The target was an SseB protein N-terminal domain-containing protein, possibly just one domain of it.

Target sequence: MTDLAPQTPIETLLKAAMDGAVPIRAFMEAFVASEVVLLTGSLVTPDGSGFDPLLFDKQGTLHVAVFTDPSRVGTYSQQAEHQIRWLMLDVLRRVPGGYGVVINPGTPLGFEISPSGVGEILKDFAQG

Starting nanobody, numbered sequentially along the chain: QVQLVESGGGSVQPGESLRLSCQASGRIFDLDAFAWYRQAPGKQRELVARIFGYHVLSYGDSAWGRFTISRDNTRNTVYLQMTSLNVEDTAVYYCNGIQFDEENPFTKHEYWGRGTQVTVSS

Backbone model:
């Protein structure tokens, strides 16, 4: 049995939002301020150089993979050289145009953000 | 007051595709999330897919990789594009909407359509 239950405060809020118990904006406000796990082919410096994340192709659209906790990485760790923690808002700033984000792929706490959604989040939460 | 009306159901063969539509009466942008649920004979209703603000998408286990939920605010419509259908996908599919109160965000209103039948048979 895979662990289907939330393990962290952000995962608890994620489940509440996905179950329709709290508004998605409340989750997103907390999520962008949280750290996520990235799998990458190279070390990413604090200035963001070397960003080479694990990508998923969903119906022709590439998505950057992120994980809410190391426990969600599973066997995906075998597909990347490095595992790092990074602020989710900074991840969103680095997502290439036309790409989405997939969070916790292959798990019950999984969700995705479309390319237009990345733009909307940055508009609402990134300080200019 | 929001009312949701599904369409696009029908009979198809395994491996084929089908697109369901859910038209909202009223202002679709007032709803915080839309979902498709389904209920097969003798089974409990289950989540198929949900779309939230910020184009956040969540899929049930049986739908992941095969189905896509999308939203067109100009037409007040939510879609479910289903591909690679199999006989286990036979069910009544229901559109669902959720709206949270502006002043009390933990108070919600929930809306359901009447459903549309999808039948997959060889």
């Amino acid at each position: 049995m895979t662990d289907l239950a939330p393990q962290t405060p952000i995962e608890t809020l994620l489940k509440a939002a996905m179950d329709g118990a709290v508004p998605i904006r409340a989750f997103m406000e907390a999520f962008v301020a949280s750290e996520v796990v990235l799998l990458t082919g190279s070390l990413v410096t604090p200035d963001g150089s070397g960003f080479d994340p694990l990508l998923f192709d969903k119906q022709g659209t590439l998505h950057v993979a992120v994980f809410t906790d190391p426990s969600r990485v599973g066997t995906y760790s075998q597909q990347a050289e490095h595992q790092i923690r990074w602020l989710m808002l900074d991840v969103l700033r680095r997502v290439p145009g036309g790409y989405g984000v997939v969070i916790n792929p292959g798990t019950p706490l999984g969700f995705e953000i479309s390319p237009s959604g990345v733009g909307e989040i940055l508009k609402d939460f990134a300080q200019g | 007051q929001v009312q949701l009306v599904e369409s696009g159901g029908g009979s198809v063969q395994p491996g084929e595709s089908l697109r369901l539509s859910c038209q909202a009466s009223g202002r679709i942008f007032d709803l915080d999330a839309f979902a498709w649920y389904r209920q097969a004979p003798g089974k409990q209703r289950e989540l198929v897919a949900r779309i939230f603000g910020y184009h956040v998408l969540s899929y049930g286990d049986s739908a992941w990789g095969r189905f896509t939920i999308s939203r067109d605010n100009t037409r007040n419509t939510v879609y479910l594009q289903m591909t690679s259908l199999n006989v286990e996908d036979t069910a009544v599919y229901y559109c669902n909407g959720i709206q949270f109160d502006e002043e009390n965000p933990f108070t919600k209103h929930e809306y359901w359509g009447r459903g549309t039948q999808v039948t997959v048979s060889s």

All structures here were modelled, and every verdict on whether binding rose, fell or held steady came from computation, not measurement.

## Candidate 1

We began with Y54F and L57K in the binder's CDR2, a pair expected to hurt binding badly. Tyr54 had hydrogen-bonded to the target's Arg25 and Asp124 while nestling against helical residues including Met28, Ile121 and Phe125. Phe54 held no steady contact, and the binder shifted. Since Lys57 kept leucine's contacts with target Glu112, the missing hydroxyl was the likelier cause, though it was never tested alone.

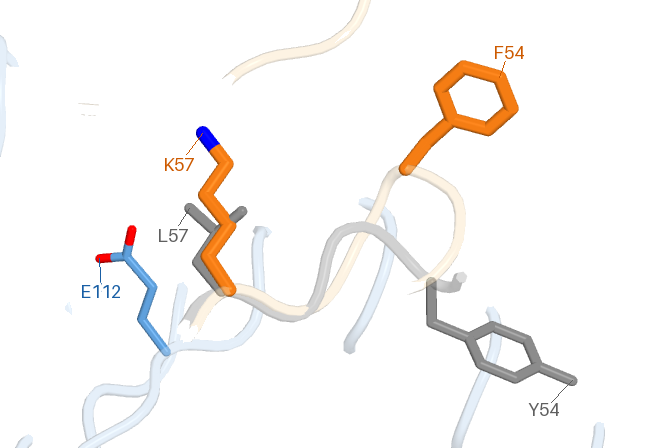
Y54F and L57K near target Glu112, with the old binder laid onto the new pose; old side chains are gray, new ones orange and target residues blue. In every panel, a dashed line is a polar contact in that particular model; the text counts only contacts that most of the models share.

## Candidate 2

R50K, also in CDR2, was expected to help. Lysine made the same hydrogen bond to the backbone of target Met18 that arginine had, so the contacts did not explain the gain. This candidate became the current lead.

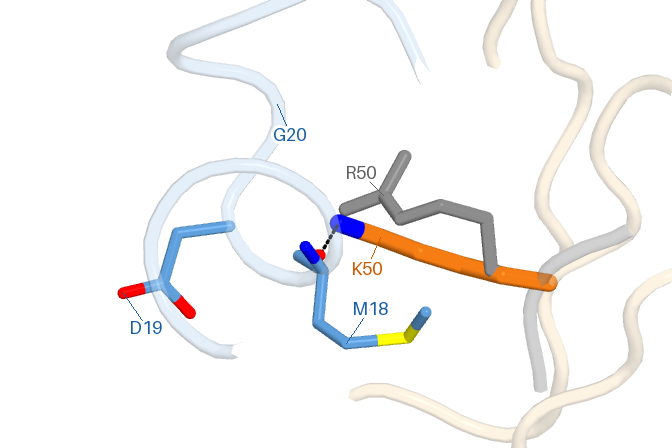
R50K beside target Met18, Asp19 and Gly20.

## Candidate 3

Combining L57K with the CDR3 mutation F100Y was expected to hurt severely. Phe100 had rested on the target's loop at Ala21, Val22 and Pro23. Tyrosine traded Ala21 for Gly20 and hydrogen-bonded to the Val22 backbone, while the binder's Lys108 lost its bond to Gly20. Lys57 kept the backbone bond to target Glu112 and added packing there. Neither mutation was kept.

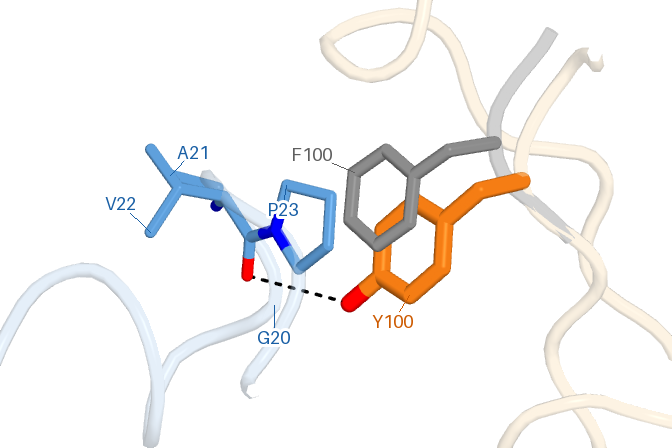
F100Y against the target loop from Gly20 to Pro23.

## Candidate 4

Next came V56T and S58F in CDR2, which were expected to hurt. Val56 had touched the target's Ile24 and Phe111, but threonine held only Phe111. Phe58 leaned on target Met18 and Phe111, where serine had merely grazed the surface. The added packing brought no net benefit, perhaps because a hydroxyl now sat in a nonpolar patch.

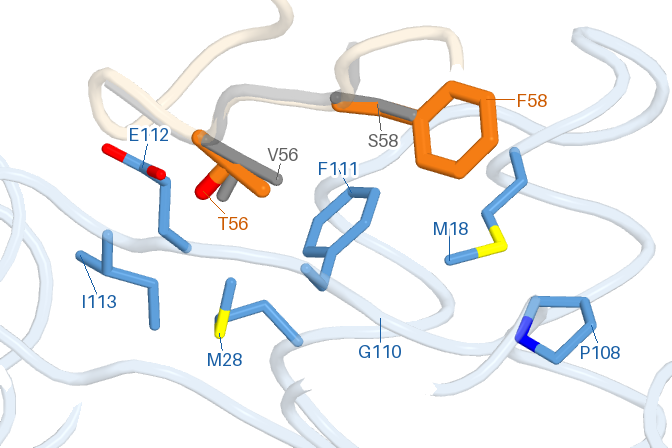
V56T and S58F near target Met18, Phe111 and Ile113.

## Candidate 5

With G53D in CDR2 and F100Y, binding was expected to stay about the same. Asp53, like glycine, only brushed target Ile24. Tyr100 again left Ala21, this time hydrogen-bonding to the target backbone at Gly20 and Val22, and the binder's Pro105 settled against Pro23. The R50K design remained the current lead.

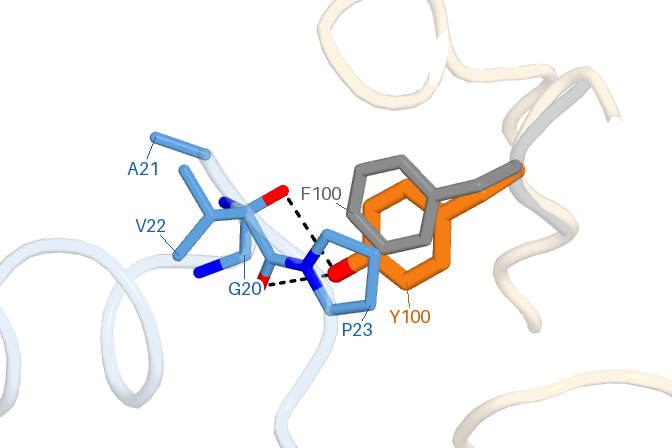
F100Y with target Gly20, Ala21, Val22 and Pro23.

## Candidate 6

L57K together with E102F in CDR3 was expected to hurt. Lys57 preserved the backbone bond to target Glu112 and packed against it, while position 102 had no lasting target contact as either residue. Those contacts gave no clear reason for the decline.

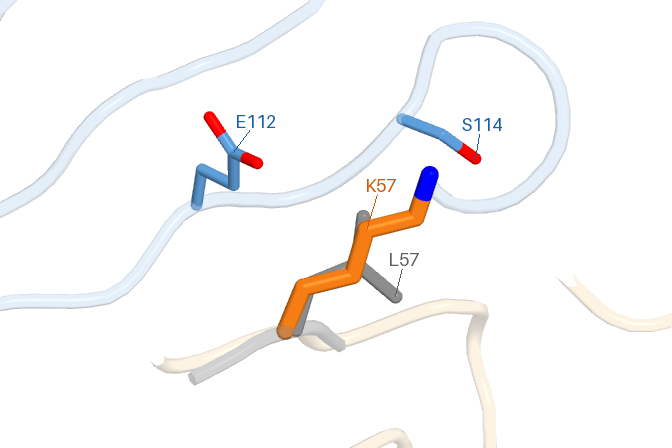
L57K beside target Glu112 and Ser114.

## Candidate 7

On its own, F100Y was expected to hurt. The ring again exchanged target Ala21 for Gly20, now without a hydrogen bond. This suggested that plain phenylalanine fitted the largely nonpolar loop better, although the cost had not shown when G53D was present.

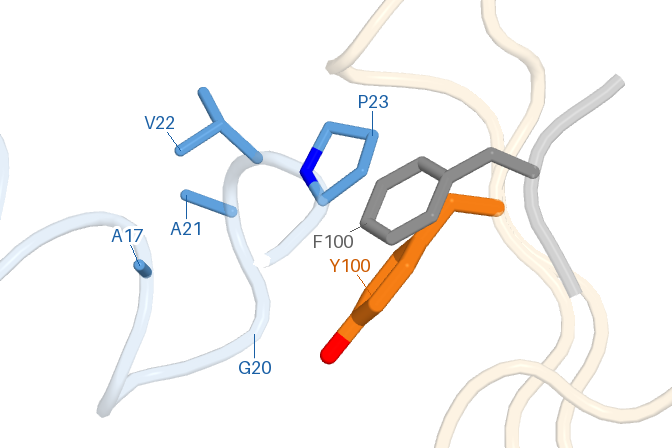
F100Y near target Ala17 and the loop from Gly20 to Pro23.

## Candidate 8

V56D and L57V were expected to hurt greatly. The model could no longer place the binder reliably, so there were no new contacts to interpret. Putting a charge where valine had met target Ile24 and Phe111 was a plausible cause, but a contribution from Val57 could not be excluded.

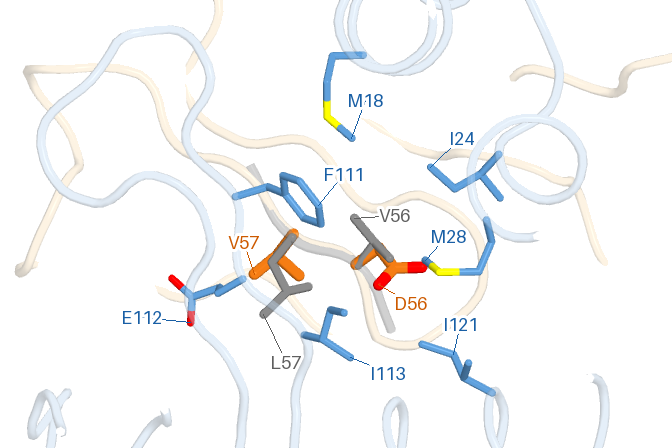
V56D and L57V laid onto the earlier design's pose, near target Ile24, Phe111 and Glu112.

## Candidate 9

Little change in binding was expected from H55D with L57K. In CDR2, His55 had made a backbone-to-backbone bond with target Ser114 and touched Gly117. Aspartate gave up those contacts, instead packing on Ser114 and making a different hydrogen bond to it. Lys57 still paired with the target's Glu112 backbone. The exchange appeared roughly even, and the current lead stood.

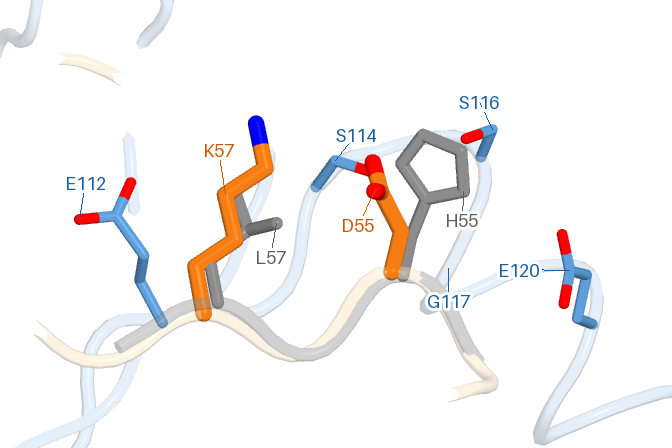
H55D and L57K near target Glu112, Ser114 and Gly117.

## Candidate 10

The pairing of K50H and L57R was expected to hurt. Histidine, with less reach than lysine, lost the hydrogen bond to target Met18. Arg57 kept its backbone bond, formed a salt bridge with target Glu112 and reached Ser114. Even that complementary charge left the pair behind, possibly because of the loss at position 50.

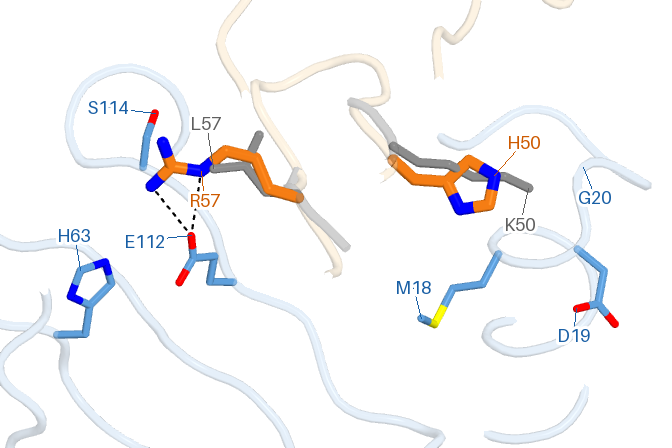
K50H and L57R near target Met18, Glu112 and Ser114.

## Candidate 11

V56T, this time alone, was expected to hurt. Threonine again let go of target Ile24, lying against Phe111 and Ile113 on the strand. Valine and threonine are close in shape, so polarity was the likely problem, a reading that also fitted the aspartate variant.

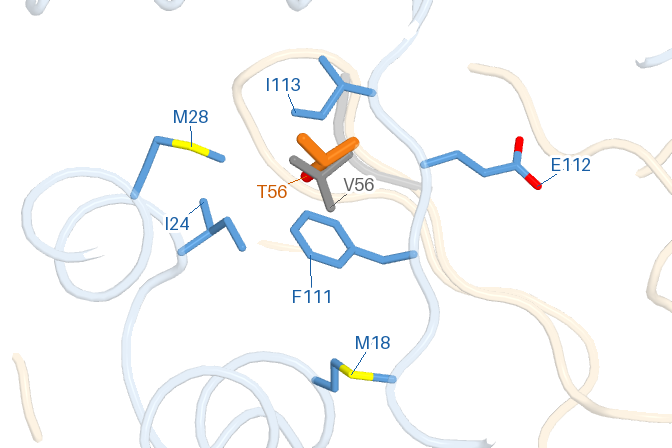
V56T among target Ile24, Phe111 and Ile113.

## Candidate 12

For H55Y and Y59R, both in CDR2, the expectation was that they would hurt substantially. The pose shifted. Tyr55 abandoned the backbone bond to target Ser114 and reached Ile24, Ile121 and Asp124, while the binder's Tyr54 lost Arg25. Arg59 lacked even tyrosine's faint contact with target Glu112. The larger ring at 55 may have intruded on Tyr54's site, though the mutations were not separated.

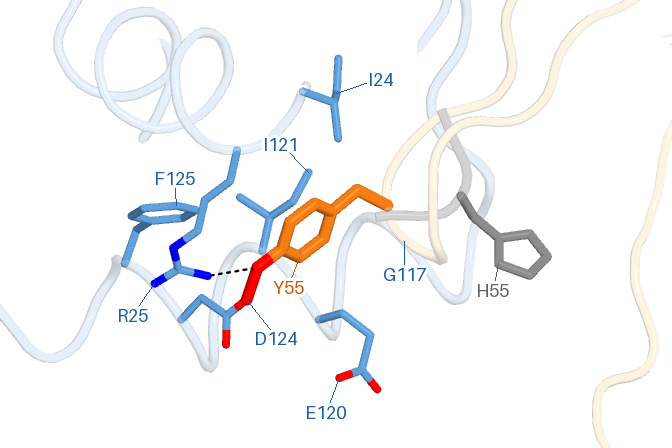
H55Y near target Ile24, Arg25, Ile121 and Asp124.

## Candidate 13

F52W and G53L, neighbors in CDR2, were expected to help. Tryptophan covered target Met18 and Ile24 as phenylalanine had, and Leu53, like glycine, only skimmed Ile24. Over in CDR1, however, the binder's Asp32 now packed on target Pro23 and Ile24 and hydrogen-bonded to the Ile24 backbone. The added bulk may have improved the fit around this nonpolar patch, but neither mutation could be credited alone. Both joined R50K in the current lead.

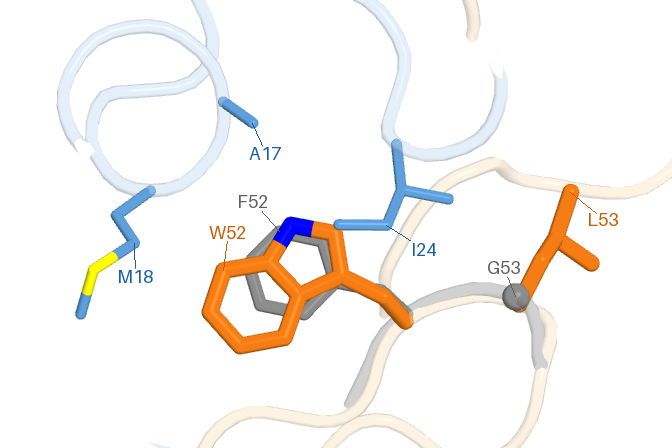
F52W and G53L beside target Ala17, Met18 and Ile24.

## Candidate 14

On this new background, L57K and E102F were expected to leave binding essentially unchanged. Lys57 retained the backbone bond to target Glu112 but lost leucine's packing, and Phe102 again found no steady partner. Target Ile24 gained contact with the binder's Leu53 and lost it with Val56. The mutations were not carried forward.

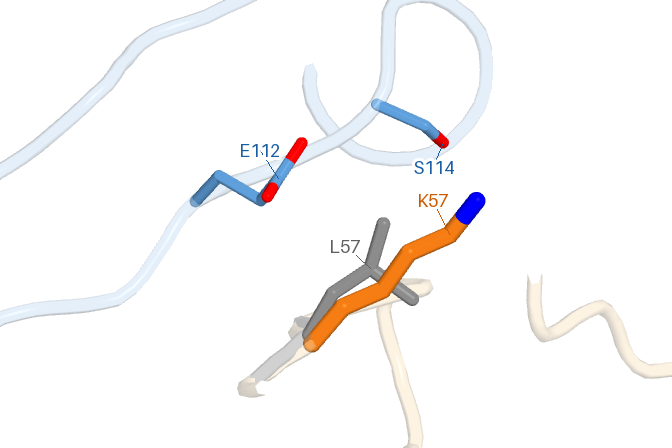
L57K alongside target Glu112 and Ser114.

## Candidate 15

H55D with S58F was expected to hurt considerably. In the current lead, His55 also touched target Ser116 and Gly117 and hydrogen-bonded to Glu120. Asp55 bonded to Ser114 and Ser116 but lost Glu120, a like charge. Phe58 pressed on target Met18 and Phe111, and the binder's Asp32 lost its hold on Pro23 and Ile24.

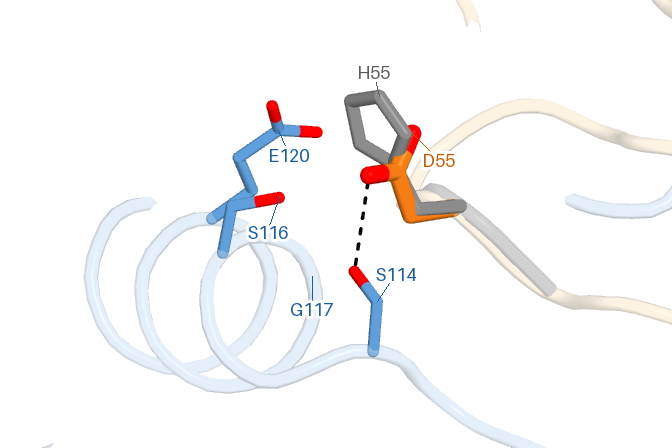
H55D near target Ser114, Ser116, Gly117 and Glu120.

## Candidate 16

S58F and the CDR3 mutation T107V were expected to hurt heavily. Position 107 made no stable target contact before or after. Phe58 packed on target Met18, Gly110 and Phe111, and the binder's Asp32 contacts vanished again. Every candidate with Phe58 had fallen behind, suggesting that bulk there disturbed the fit, although it always came with another mutation.

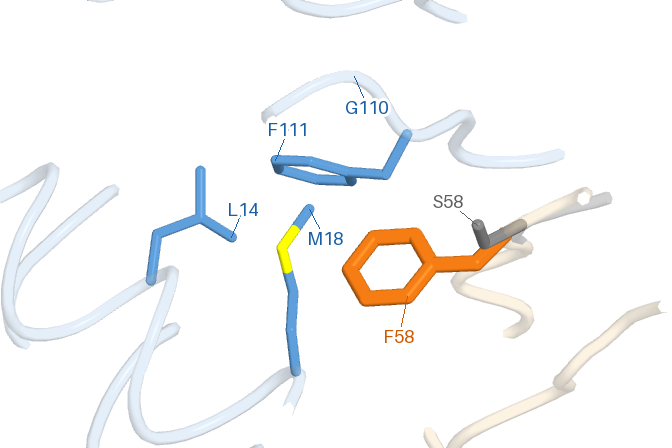
S58F against target Leu14, Met18, Gly110 and Phe111.

## What the predictions favored

The best design was Candidate 13, carrying R50K, F52W and G53L. It had a confidently modelled interface and was predicted to bind far better than the starting nanobody.

Final sequence: QVQLVESGGGSVQPGESLRLSCQASGRIFDLDAFAWYRQAPGKQRELVAKIWLYHVLSYGDSAWGRFTISRDNTRNTVYLQMTSLNVEDTAVYYCNGIQFDEENPFTKHEYWGRGTQVTVSS

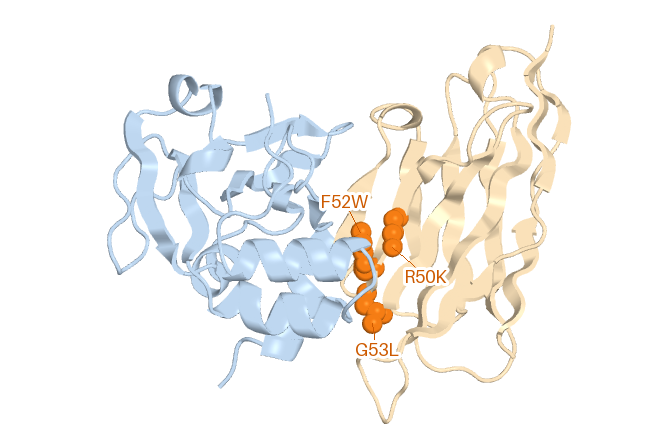
The whole final complex, with the target pale blue, the binder pale orange and the side chains that differ from the start as orange spheres.

CDR2 carried most of the interface. The predictions favored tyrosine at binder position 54, combining ring packing with hydrogen bonds to the target's Arg25 and Asp124. They favored nonpolar side chains around target Met18, Ile24 and Phe111, namely Trp52 paired with Leu53, and a compact valine at 56. Lysine was preferred at 50, although its Met18 bond was not among the final contacts.

Binder positions 55 and 57 paired with the target backbone at Ser114 and Glu112. Histidine at 55 could also reach Glu120, and no candidate with a positive charge at 57 improved on leucine. Outside CDR2, the binder's Phe100 and Phe106 covered the target loop around Val22 and Pro23, Asp32 held the Ile24 backbone, and framework residues Gly65 and Thr68 bonded to target Gln59.

The clearest things to avoid were polarity at binder position 56 and a hydroxyl on the ring at 100. On evidence from paired mutations only, the predictions also argued against removing the hydroxyl at 54, placing histidine at 50, or putting larger aromatic rings at 55 and 58.